# Editing a nanobody against an ATP synthase delta/epsilon domain

The target is a Candidatus Saccharibacteria protein containing the N-terminal domain of the ATP synthase F1 delta/epsilon subunit. The site is a face of beta strands and adjoining loops, mixing hydrophobic and charged side chains. The binder is a nanobody with three binding loops, CDR1 to CDR3.

Target sequence: MAFGKKKAAVAPKEEAKPQKKEELKDEKGKPLMHVKVYAPFKNYFDEPAYSISAENHTGPFDILPRHHNFMTLMSACEMKIVAPTGDKTIRITRAVMHVKADQVVVFLDV

Starting nanobody: QVQLVESGGGSVQAGGSLRLSCAASGNISSILLFGWFRQAPGKEREGVAALLTVFGRTYYADSVKGRFTVSLDNAKNTVYLQMNSLKPEDTALYYCAAIDIEELLQSKPGDQWNYWGQGTQVTVSA

Predicted starting complex, target first:
Amino acid sequence: MAFGKKKAAVAPKEEAKPQKKEELKDEKGKPLMHVKVYAPFKNYFDEPAYSISAENHTGPFDILPRHHNFMTLMSACEMKIVAPTGDKTIRITRAVMHVKADQVVVFLDV
Amino acid sequence: QVQLVESGGGSVQAGGSLRLSCAASGNISSILLFGWFRQAPGKEREGVAALLTVFGRTYYADSVKGRFTVSLDNAKNTVYLQMNSLKPEDTALYYCAAIDIEELLQSKPGDQWNYWGQGTQVTVSA
Repeated sequence: MAFGKKKAAVAPKEEAKPQKKEELKDEKGKPLMHVKVYAPFKNYFDEPAYSISAENHTGPFDILPRHHNFMTLMSACEMKIVAPTGDKTIRITRAVMHVKADQVVVFLDV
Repeated sequence: QVQLVESGGGSVQAGGSLRLSCAASGNISSILLFGWFRQAPGKEREGVAALLTVFGRTYYADSVKGRFTVSLDNAKNTVYLQMNSLKPEDTALYYCAAIDIEELLQSKPGDQWNYWGQGTQVTVSA
């Protein structure tokens, strides 16, 4: 796959080692992912989390840190976020979820 | 890089209509949301309408529901704001804005609208 719109695409040779991005973890080493939950004019959540549980057309699913790239239309559900700051439940009628590189964006259709 | 260019502003009498356009260009494949904002003199910028590109879902401020319609022409990459039954309190500088899902992953809270146009003036006289 070609380098997209990105920098460092051309290290002259193999001498430039790619800088590994630090994986997000809590103070005990437990993996985290950054979760953002938005609507057009409101922010609902923007914090690290251990997991998200939700539903789409195939049924219930969970997202954990290190999840592969994933985009889905979410069905009506109670989306549950488990986070270091506490658990949160957000009632969803419809949403778009985008997962990439330990980051999750949920955009609500409320 | 995404550029947004508004047009279609002008002066109308109350009860009239205007159609604003926002031409989007550049690397627009990951734009999740287009929105229209406005700012009247001495007031804070406020959201007016938004369109979610994935579902075609639209959102409106209470003050404009039933009067304004946002739409997208995918072939022209142009977002429209049809403004009907205009009132003097609709007078403002109107901005087009966009949220890029890829850049949103890196945004700080409160900075989700990544791209902004220059604005186009709408003036509604009594």

Every structure and outcome here comes from computer prediction, and real binding may differ. Residues are numbered sequentially along each chain, not by an antibody scheme.

At the start, CDR1 and CDR2 meet the target's Phe107 and Pro40, CDR2 also reaches its Asp109, and CDR3 stretches across its Tyr38, His98 and Val105. Each candidate edits the binder and is compared with the working design, the best so far.

## The loops over the strand face

Q: Does Leu52→Ile, in CDR2, weaken predicted binding?

A: No, it looks unaffected. Leucine rests against target Phe107, whereas isoleucine, branching nearer the backbone, makes no lasting contact. Binder Leu104 now reaches that ring and may compensate. The working design stays as it is.

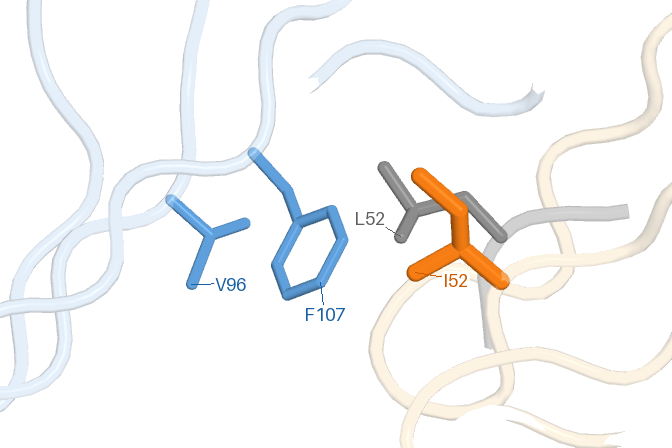
Leu52→Ile near target Val96 and Phe107, with the old side chain gray, the new one orange and target residues blue. The close-ups each come from a single predicted structure, whose polar contacts are dashed; the discussion ignores those that don't recur across predictions.

Q: Judge the Asn27→Phe candidate, in CDR1: does predicted binding drop?

A: No, it holds steady. Neither side chain keeps hold of the target, and an aromatic ring has little to offer without a surface to cover. Asn27 stays.

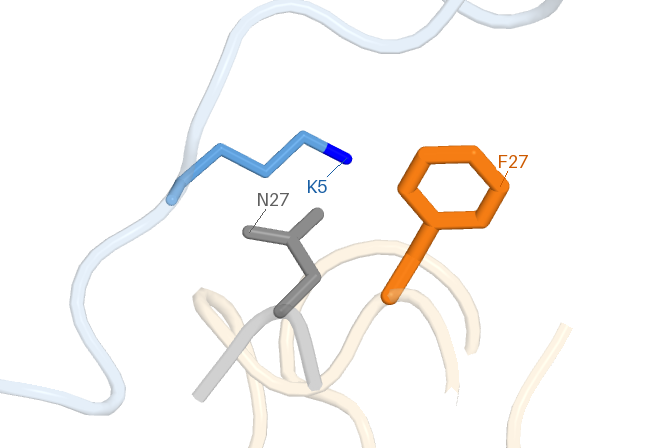
Asn27→Phe, with target Lys5.

Q: In which direction do Ile101→Gln and Gln106→Thr, both in CDR3, push modelled binding?

A: Nowhere much. Isoleucine touches target His98 and Val105; glutamine lets go of the valine but hydrogen-bonds to the histidine. Position 106 stays out of steady contact. The pose shifts, bringing binder Leu52 to target Val96 and binder Phe55 to target Met71. Gains and losses seem to cancel, and neither edit is kept.

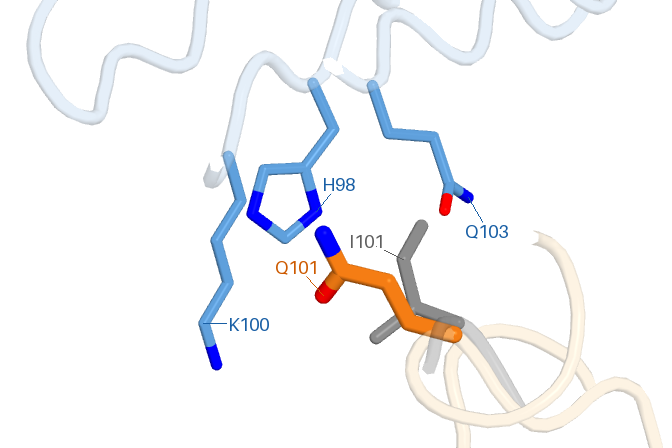
Ile101→Gln near target His98, Lys100 and Gln103, with the old binder overlaid on the new pose.

Q: Consider Gln112→Tyr, in CDR3. Does it raise, lower or preserve predicted binding?

A: Preserves it. Tyrosine still lies against target Tyr38 but lacks glutamine's hydrogen bond to target Asn43, and binder Ile101 slips off target Val105. Contact between the rings may offset those losses. Gln112 remains.

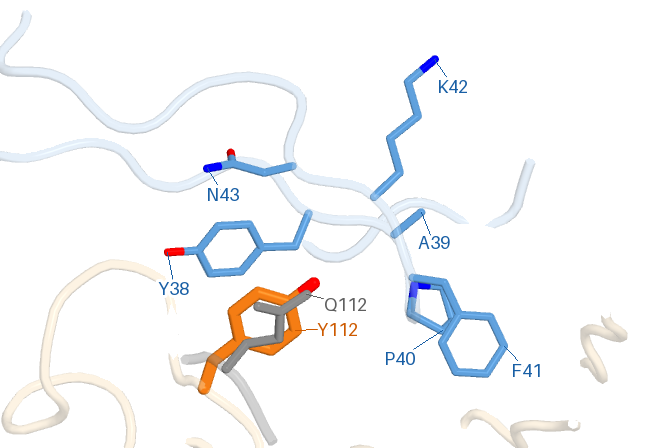
Gln112→Tyr beside the target stretch from Tyr38 to Asn43.

Q: What's the verdict on Ile101→Met with Leu105→Ala, in CDR3?

A: Neutral, with predicted binding about the same. The longer methionine keeps target His98 and Val105 and adds Val96. The shorter alanine keeps target Gln103 but loses Val105. One may pay for the other, and neither goes forward.

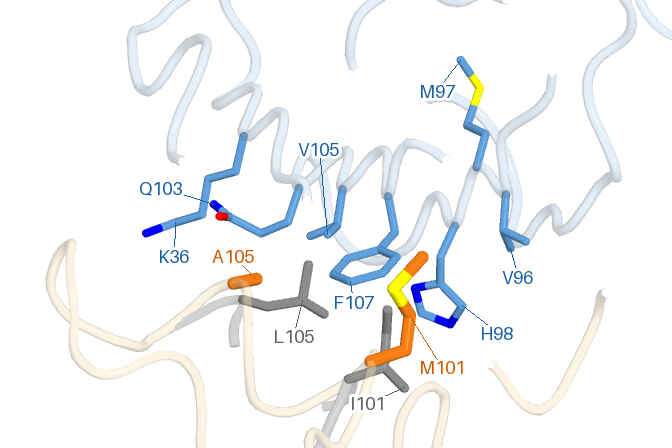
Ile101→Met and Leu105→Ala, with target Val96, His98, Gln103 and Val105.

Q: Is Tyr59→Met, in CDR2, expected to weaken binding?

A: No, it looks much the same. Tyrosine covers target Pro40 and hydrogen-bonds to Asp109. Methionine gives up that bond but touches both residues and target Phe41. Binder Arg57 loses its salt bridge to Asp109, while binder Leu52 and Leu104 reach target Val110 and Phe107, respectively. Nonpolar contact apparently replaces polar contact, and Tyr59 stays.

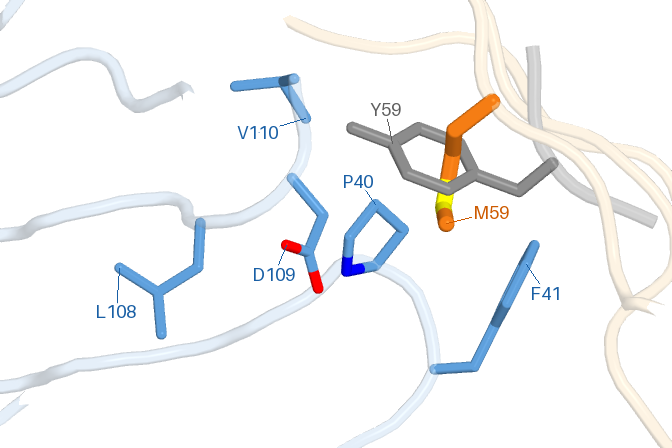
Tyr59→Met among target Pro40, Phe41, Asp109 and Val110.

Q: Judge Ile99→Tyr, in CDR3: does computed binding fall?

A: No, it holds, though the pose moves. Isoleucine sits against target Phe107, while the bulkier tyrosine only grazes target Tyr38 and Val105. CDR3 loses several other contacts and gains one from its Leu104 to target Lys100. These changes do not explain the level result. Ile99 is retained.

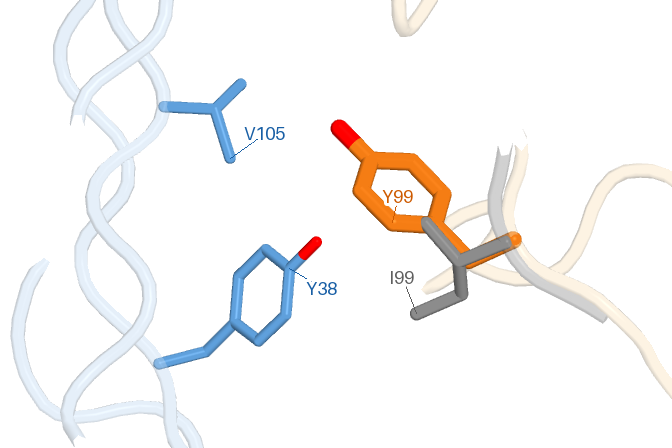
Ile99→Tyr near target Tyr38 and Val105, with the old binder overlaid on the new pose.

Q: Which way do Leu52→Arg in CDR2 and Leu104→Tyr in CDR3 push predicted binding?

A: Downward. Leu52 had touched target Phe107, and Leu104 target Tyr38 and Val105. Now the complex cannot be placed reliably, so new contacts are unknown. A charge beside a hydrophobic patch or an oversized ring could be responsible, but the two are not separated. Both leucines stay.

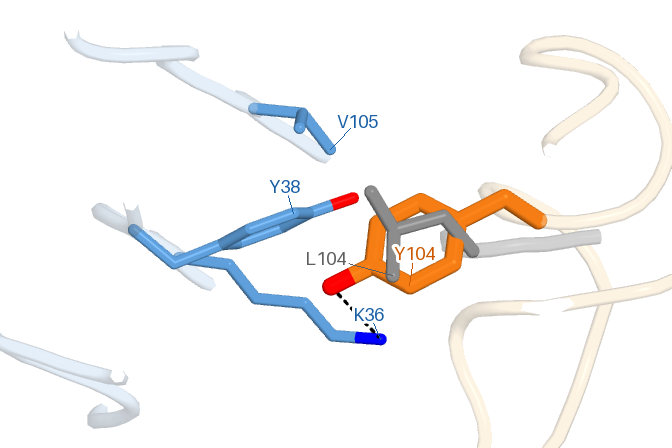
Leu104→Tyr, with target Lys36, Tyr38 and Val105.

## The far end of CDR3

Q: Consider Gly110→Asn. Is it predicted to raise, lower or preserve binding?

A: Preserve it. Glycine just brushes target Asn43, and asparagine hydrogen-bonds to it. Binder Arg57 also gains a bond to the backbone of target Val110. Such bonds may do little more than replace bonds to water. The edit is left behind.

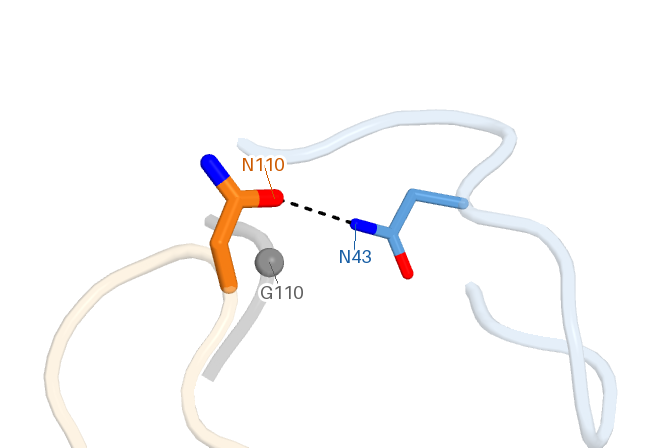
Gly110→Asn beside target Asn43.

Q: What's the verdict on Lys108→Asp?

A: Neutral: modelled binding is essentially unchanged. Lysine skims target Asp46 and aspartate skims target Lys36, while binder Leu104 picks up target Phe107. Neither charge forms a steady pair, which may be why reversal matters so little. Lys108 stays.

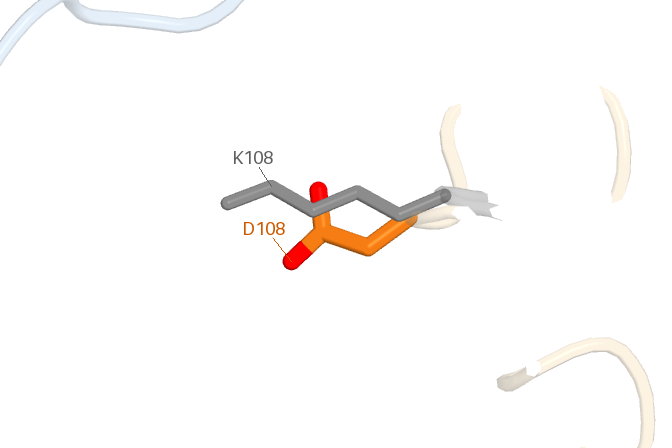
Lys108→Asp, with the old binder overlaid on the new pose and no target residue near enough to draw.

Q: Does Trp113→Tyr weaken predicted binding?

A: No, it strengthens it. Tryptophan makes only glancing contact with target Pro40 and Phe41, while tyrosine hydrogen-bonds to the Pro40 backbone. The smaller ring probably places its hydroxyl where that backbone can use it. Elsewhere, binder Phe55 reaches target Asp109 and binder Leu105 forms a backbone bond with target Lys36, although binder Ile101 leaves target Val105. Tyr113 enters the working design.

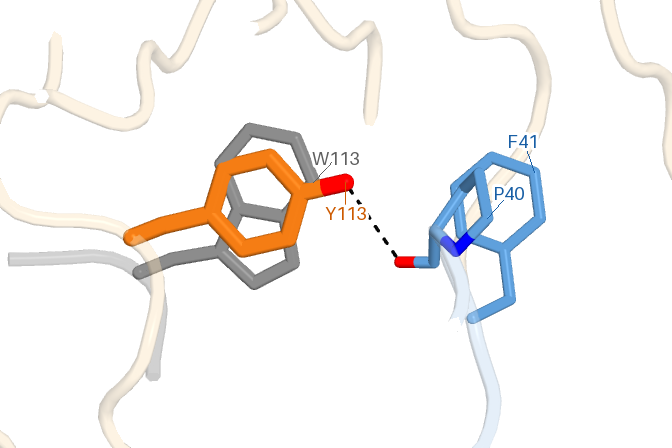
Trp113→Tyr beside target Pro40 and Phe41.

## The strands and the target's C-terminal end

Q: Judge the candidate with Leu33→Val in CDR1 and Ile101→Val in CDR3: does predicted binding drop?

A: No, it climbs sharply. Position 33 keeps target Phe107 but releases Pro40, which binder Ala50 now touches. Position 101 keeps target His98 and trades Met71 for Val105. Some contacts go, including binder Phe55 against target Val96 and hydrogen bonds from binder Glu102 and Leu105. Smaller side chains may let the surfaces settle together, but neither edit can be credited alone. Both are carried forward.

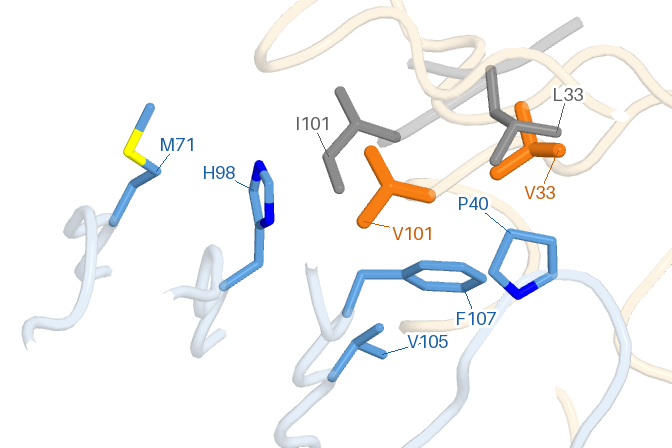
Leu33→Val and Ile101→Val, with target Pro40, Met71, His98, Val105 and Phe107.

Q: In which direction do Arg57→Lys in CDR2 and Gln112→Glu in CDR3 push computed binding?

A: Steeply downward. Lysine preserves arginine's salt bridge to target Asp109. Glutamate still touches target Tyr38, but exchanges the hydrogen bond that glutamine now makes to the Ala39 backbone for a salt bridge to Lys36. Binder Tyr59 loses its hold on target Asp109 and Val110, and binder Leu104 its backbone bond to Lys36. The new charge pair and some added nonpolar contacts apparently cannot repay the disturbed network. Either edit may be responsible, and both are dropped.

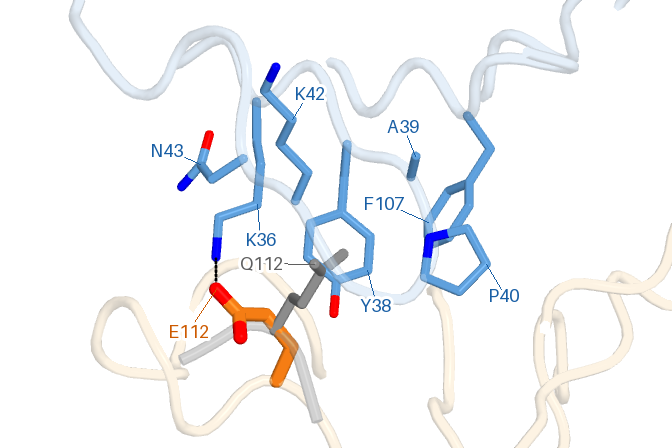
Gln112→Glu among target Lys36, Tyr38, Ala39 and Asn43.

Q: Consider Thr53→Arg, in CDR2. Does it raise, lower or preserve predicted binding?

A: Raises it. Neither residue stays in contact with the target, but nearby binder Arg57 gains a hydrogen bond to the backbone of target Val110. The effect may be indirect, through loop shape. That same bond brought no gain with Gly110→Asn, so it is at best a partial explanation. Arg53 joins the working design.

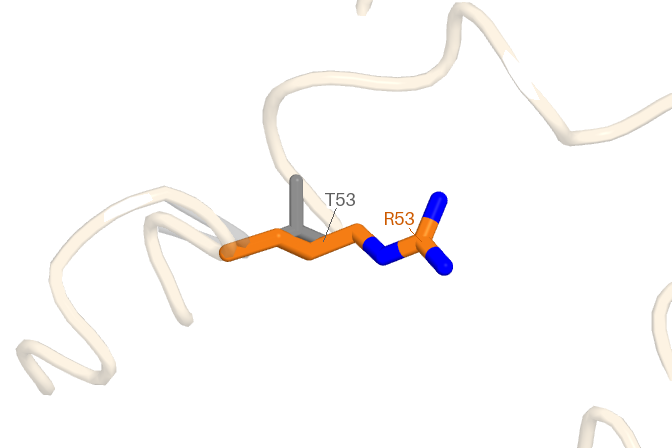
Thr53→Arg, with no target residue near enough to draw.

Q: What's the verdict on Leu32→Glu, in CDR1?

A: Neutral, with no clear change in predicted binding. Glutamate leans on target Phe107 as leucine does, and binder Val101 also reaches the ring. Perhaps glutamate's carbon stem supplies the contact while its charge faces water. Leu32 stays.

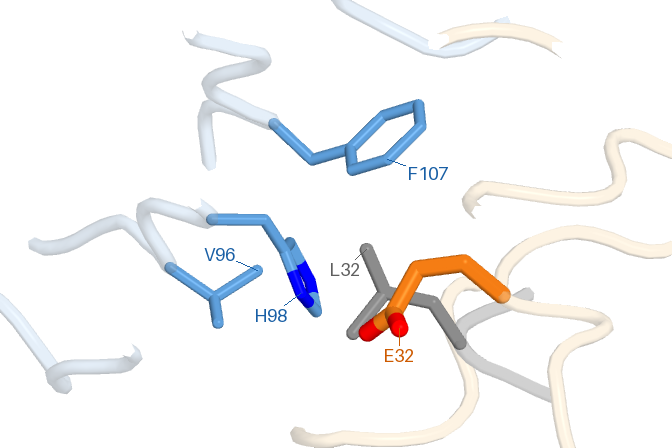
Leu32→Glu near target Val96, His98 and Phe107.

Q: Do Tyr59→Arg in CDR2 and Tyr113→Ser in CDR3 weaken modelled binding?

A: Yes, they do. Arg59 forms a salt bridge with target Asp109 but gives up tyrosine's contact with Pro40 and its bond to the Val110 backbone. Ser113 loses both the contact and the hydrogen bond with Pro40. The pose shifts: binder Phe55 leaves target Leu73, binder Arg57 loses its Val110 bond, and target Phe3 meets binder Val33 and Phe37. Removing both rings from Pro40 plausibly hurts, even though binder Leu52 moves in, but the blame cannot be divided. Both tyrosines stay.

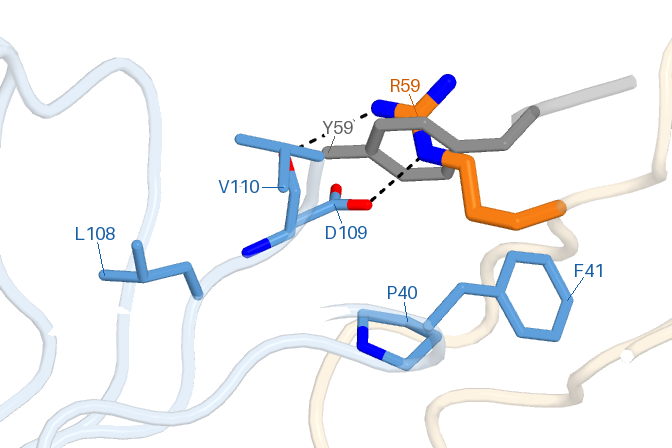
Tyr59→Arg among target Pro40, Phe41, Asp109 and Val110.

## The rim of the interface

Q: Judge Leu32→Glu paired with Pro109→Asp in CDR3: is binding predicted to drop?

A: No, it holds steady. Glu32 again keeps target Phe107, and binder position 109 has no stable partner before or after. Binder Val33 gains target Pro40 and binder Val101 gains Phe107, without evident benefit. Neither edit is adopted.

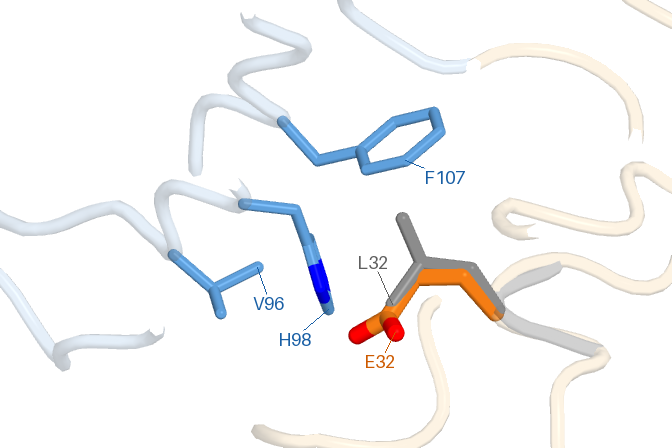
Leu32→Glu, with target Val96, His98 and Phe107.

Q: Which way do Lys108→Asp and Asp111→Lys, in CDR3, push predicted binding?

A: Nowhere; it stays put. Position 108 only grazes target Lys36 with either charge, and position 111 goes from no steady contact to brushing target Tyr38. The swap preserves net charge and forms no salt bridge to the target, which may explain the result. The working design is unchanged.

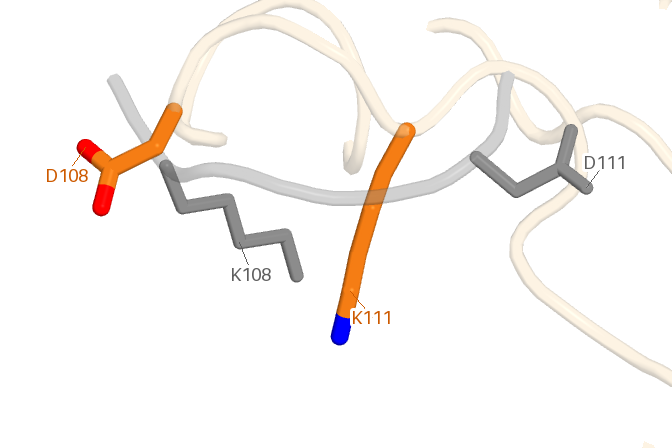
Lys108→Asp and Asp111→Lys, with no target residue near enough to draw.

Q: Consider Ile28→Leu, in CDR1. Does it raise, lower or preserve computed binding?

A: Preserves it. Neither isomer holds on to the target. Over in CDR3, Ser107 gains hydrogen bonds to target Lys36 and Pro109 meets target His34, but these bring no clear advantage. Ile28 stays.

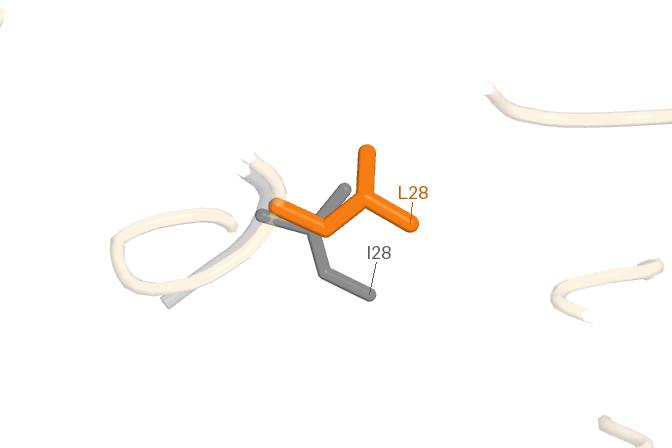
Ile28→Leu, with no target residue near enough to draw.

## What this target wants from a binder

The best design carries Leu33→Val, Thr53→Arg, Ile101→Val and Trp113→Tyr. It is predicted to bind far better than the starting nanobody, with a confidently modelled interface.

Final nanobody: QVQLVESGGGSVQAGGSLRLSCAASGNISSILVFGWFRQAPGKEREGVAALLRVFGRTYYADSVKGRFTVSLDNAKNTVYLQMNSLKPEDTALYYCAAIDVEELLQSKPGDQYNYWGQGTQVTVSA

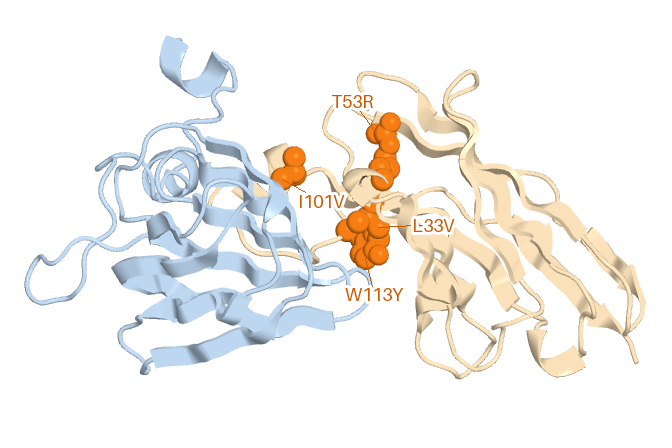
The whole final complex, with the target pale blue, the binder pale orange and the changed side chains as orange spheres.

Over the strands, the predictions favor compact hydrophobic side chains. Binder Leu32, Val33, Leu52 and Ile99 surround target Phe107, while Val101, Leu104 and Leu105 cover target Val105 and its neighbors. The valines at 33 and 101 are supported as a pair. Alongside, binder Phe55 spans target Leu73, Arg94 and Ala95, and binder Glu102 pairs with target Lys100.

At the target's loops, they favor side chains that combine surface contact with hydrogen bonding. Binder Tyr113 bonds to the Pro40 backbone and Gln112 to that of Ala39, while Phe37 and Ala50 meet target Phe41. Binder Arg57 and Tyr59 hold target Asp109 and Val110, and arginine at 53 seems to help indirectly.

The combinations to avoid are Arg52 with Tyr104, Lys57 with Glu112, and Arg59 with Ser113. The latter two pairs show that a new salt bridge can accompany weaker predicted binding when existing contacts are lost. The edits tried at binder positions 27, 28 and 108 to 111 offer little, so the predictions favor a close fit on the strand face and well-placed hydrogen bonds to the target's backbone.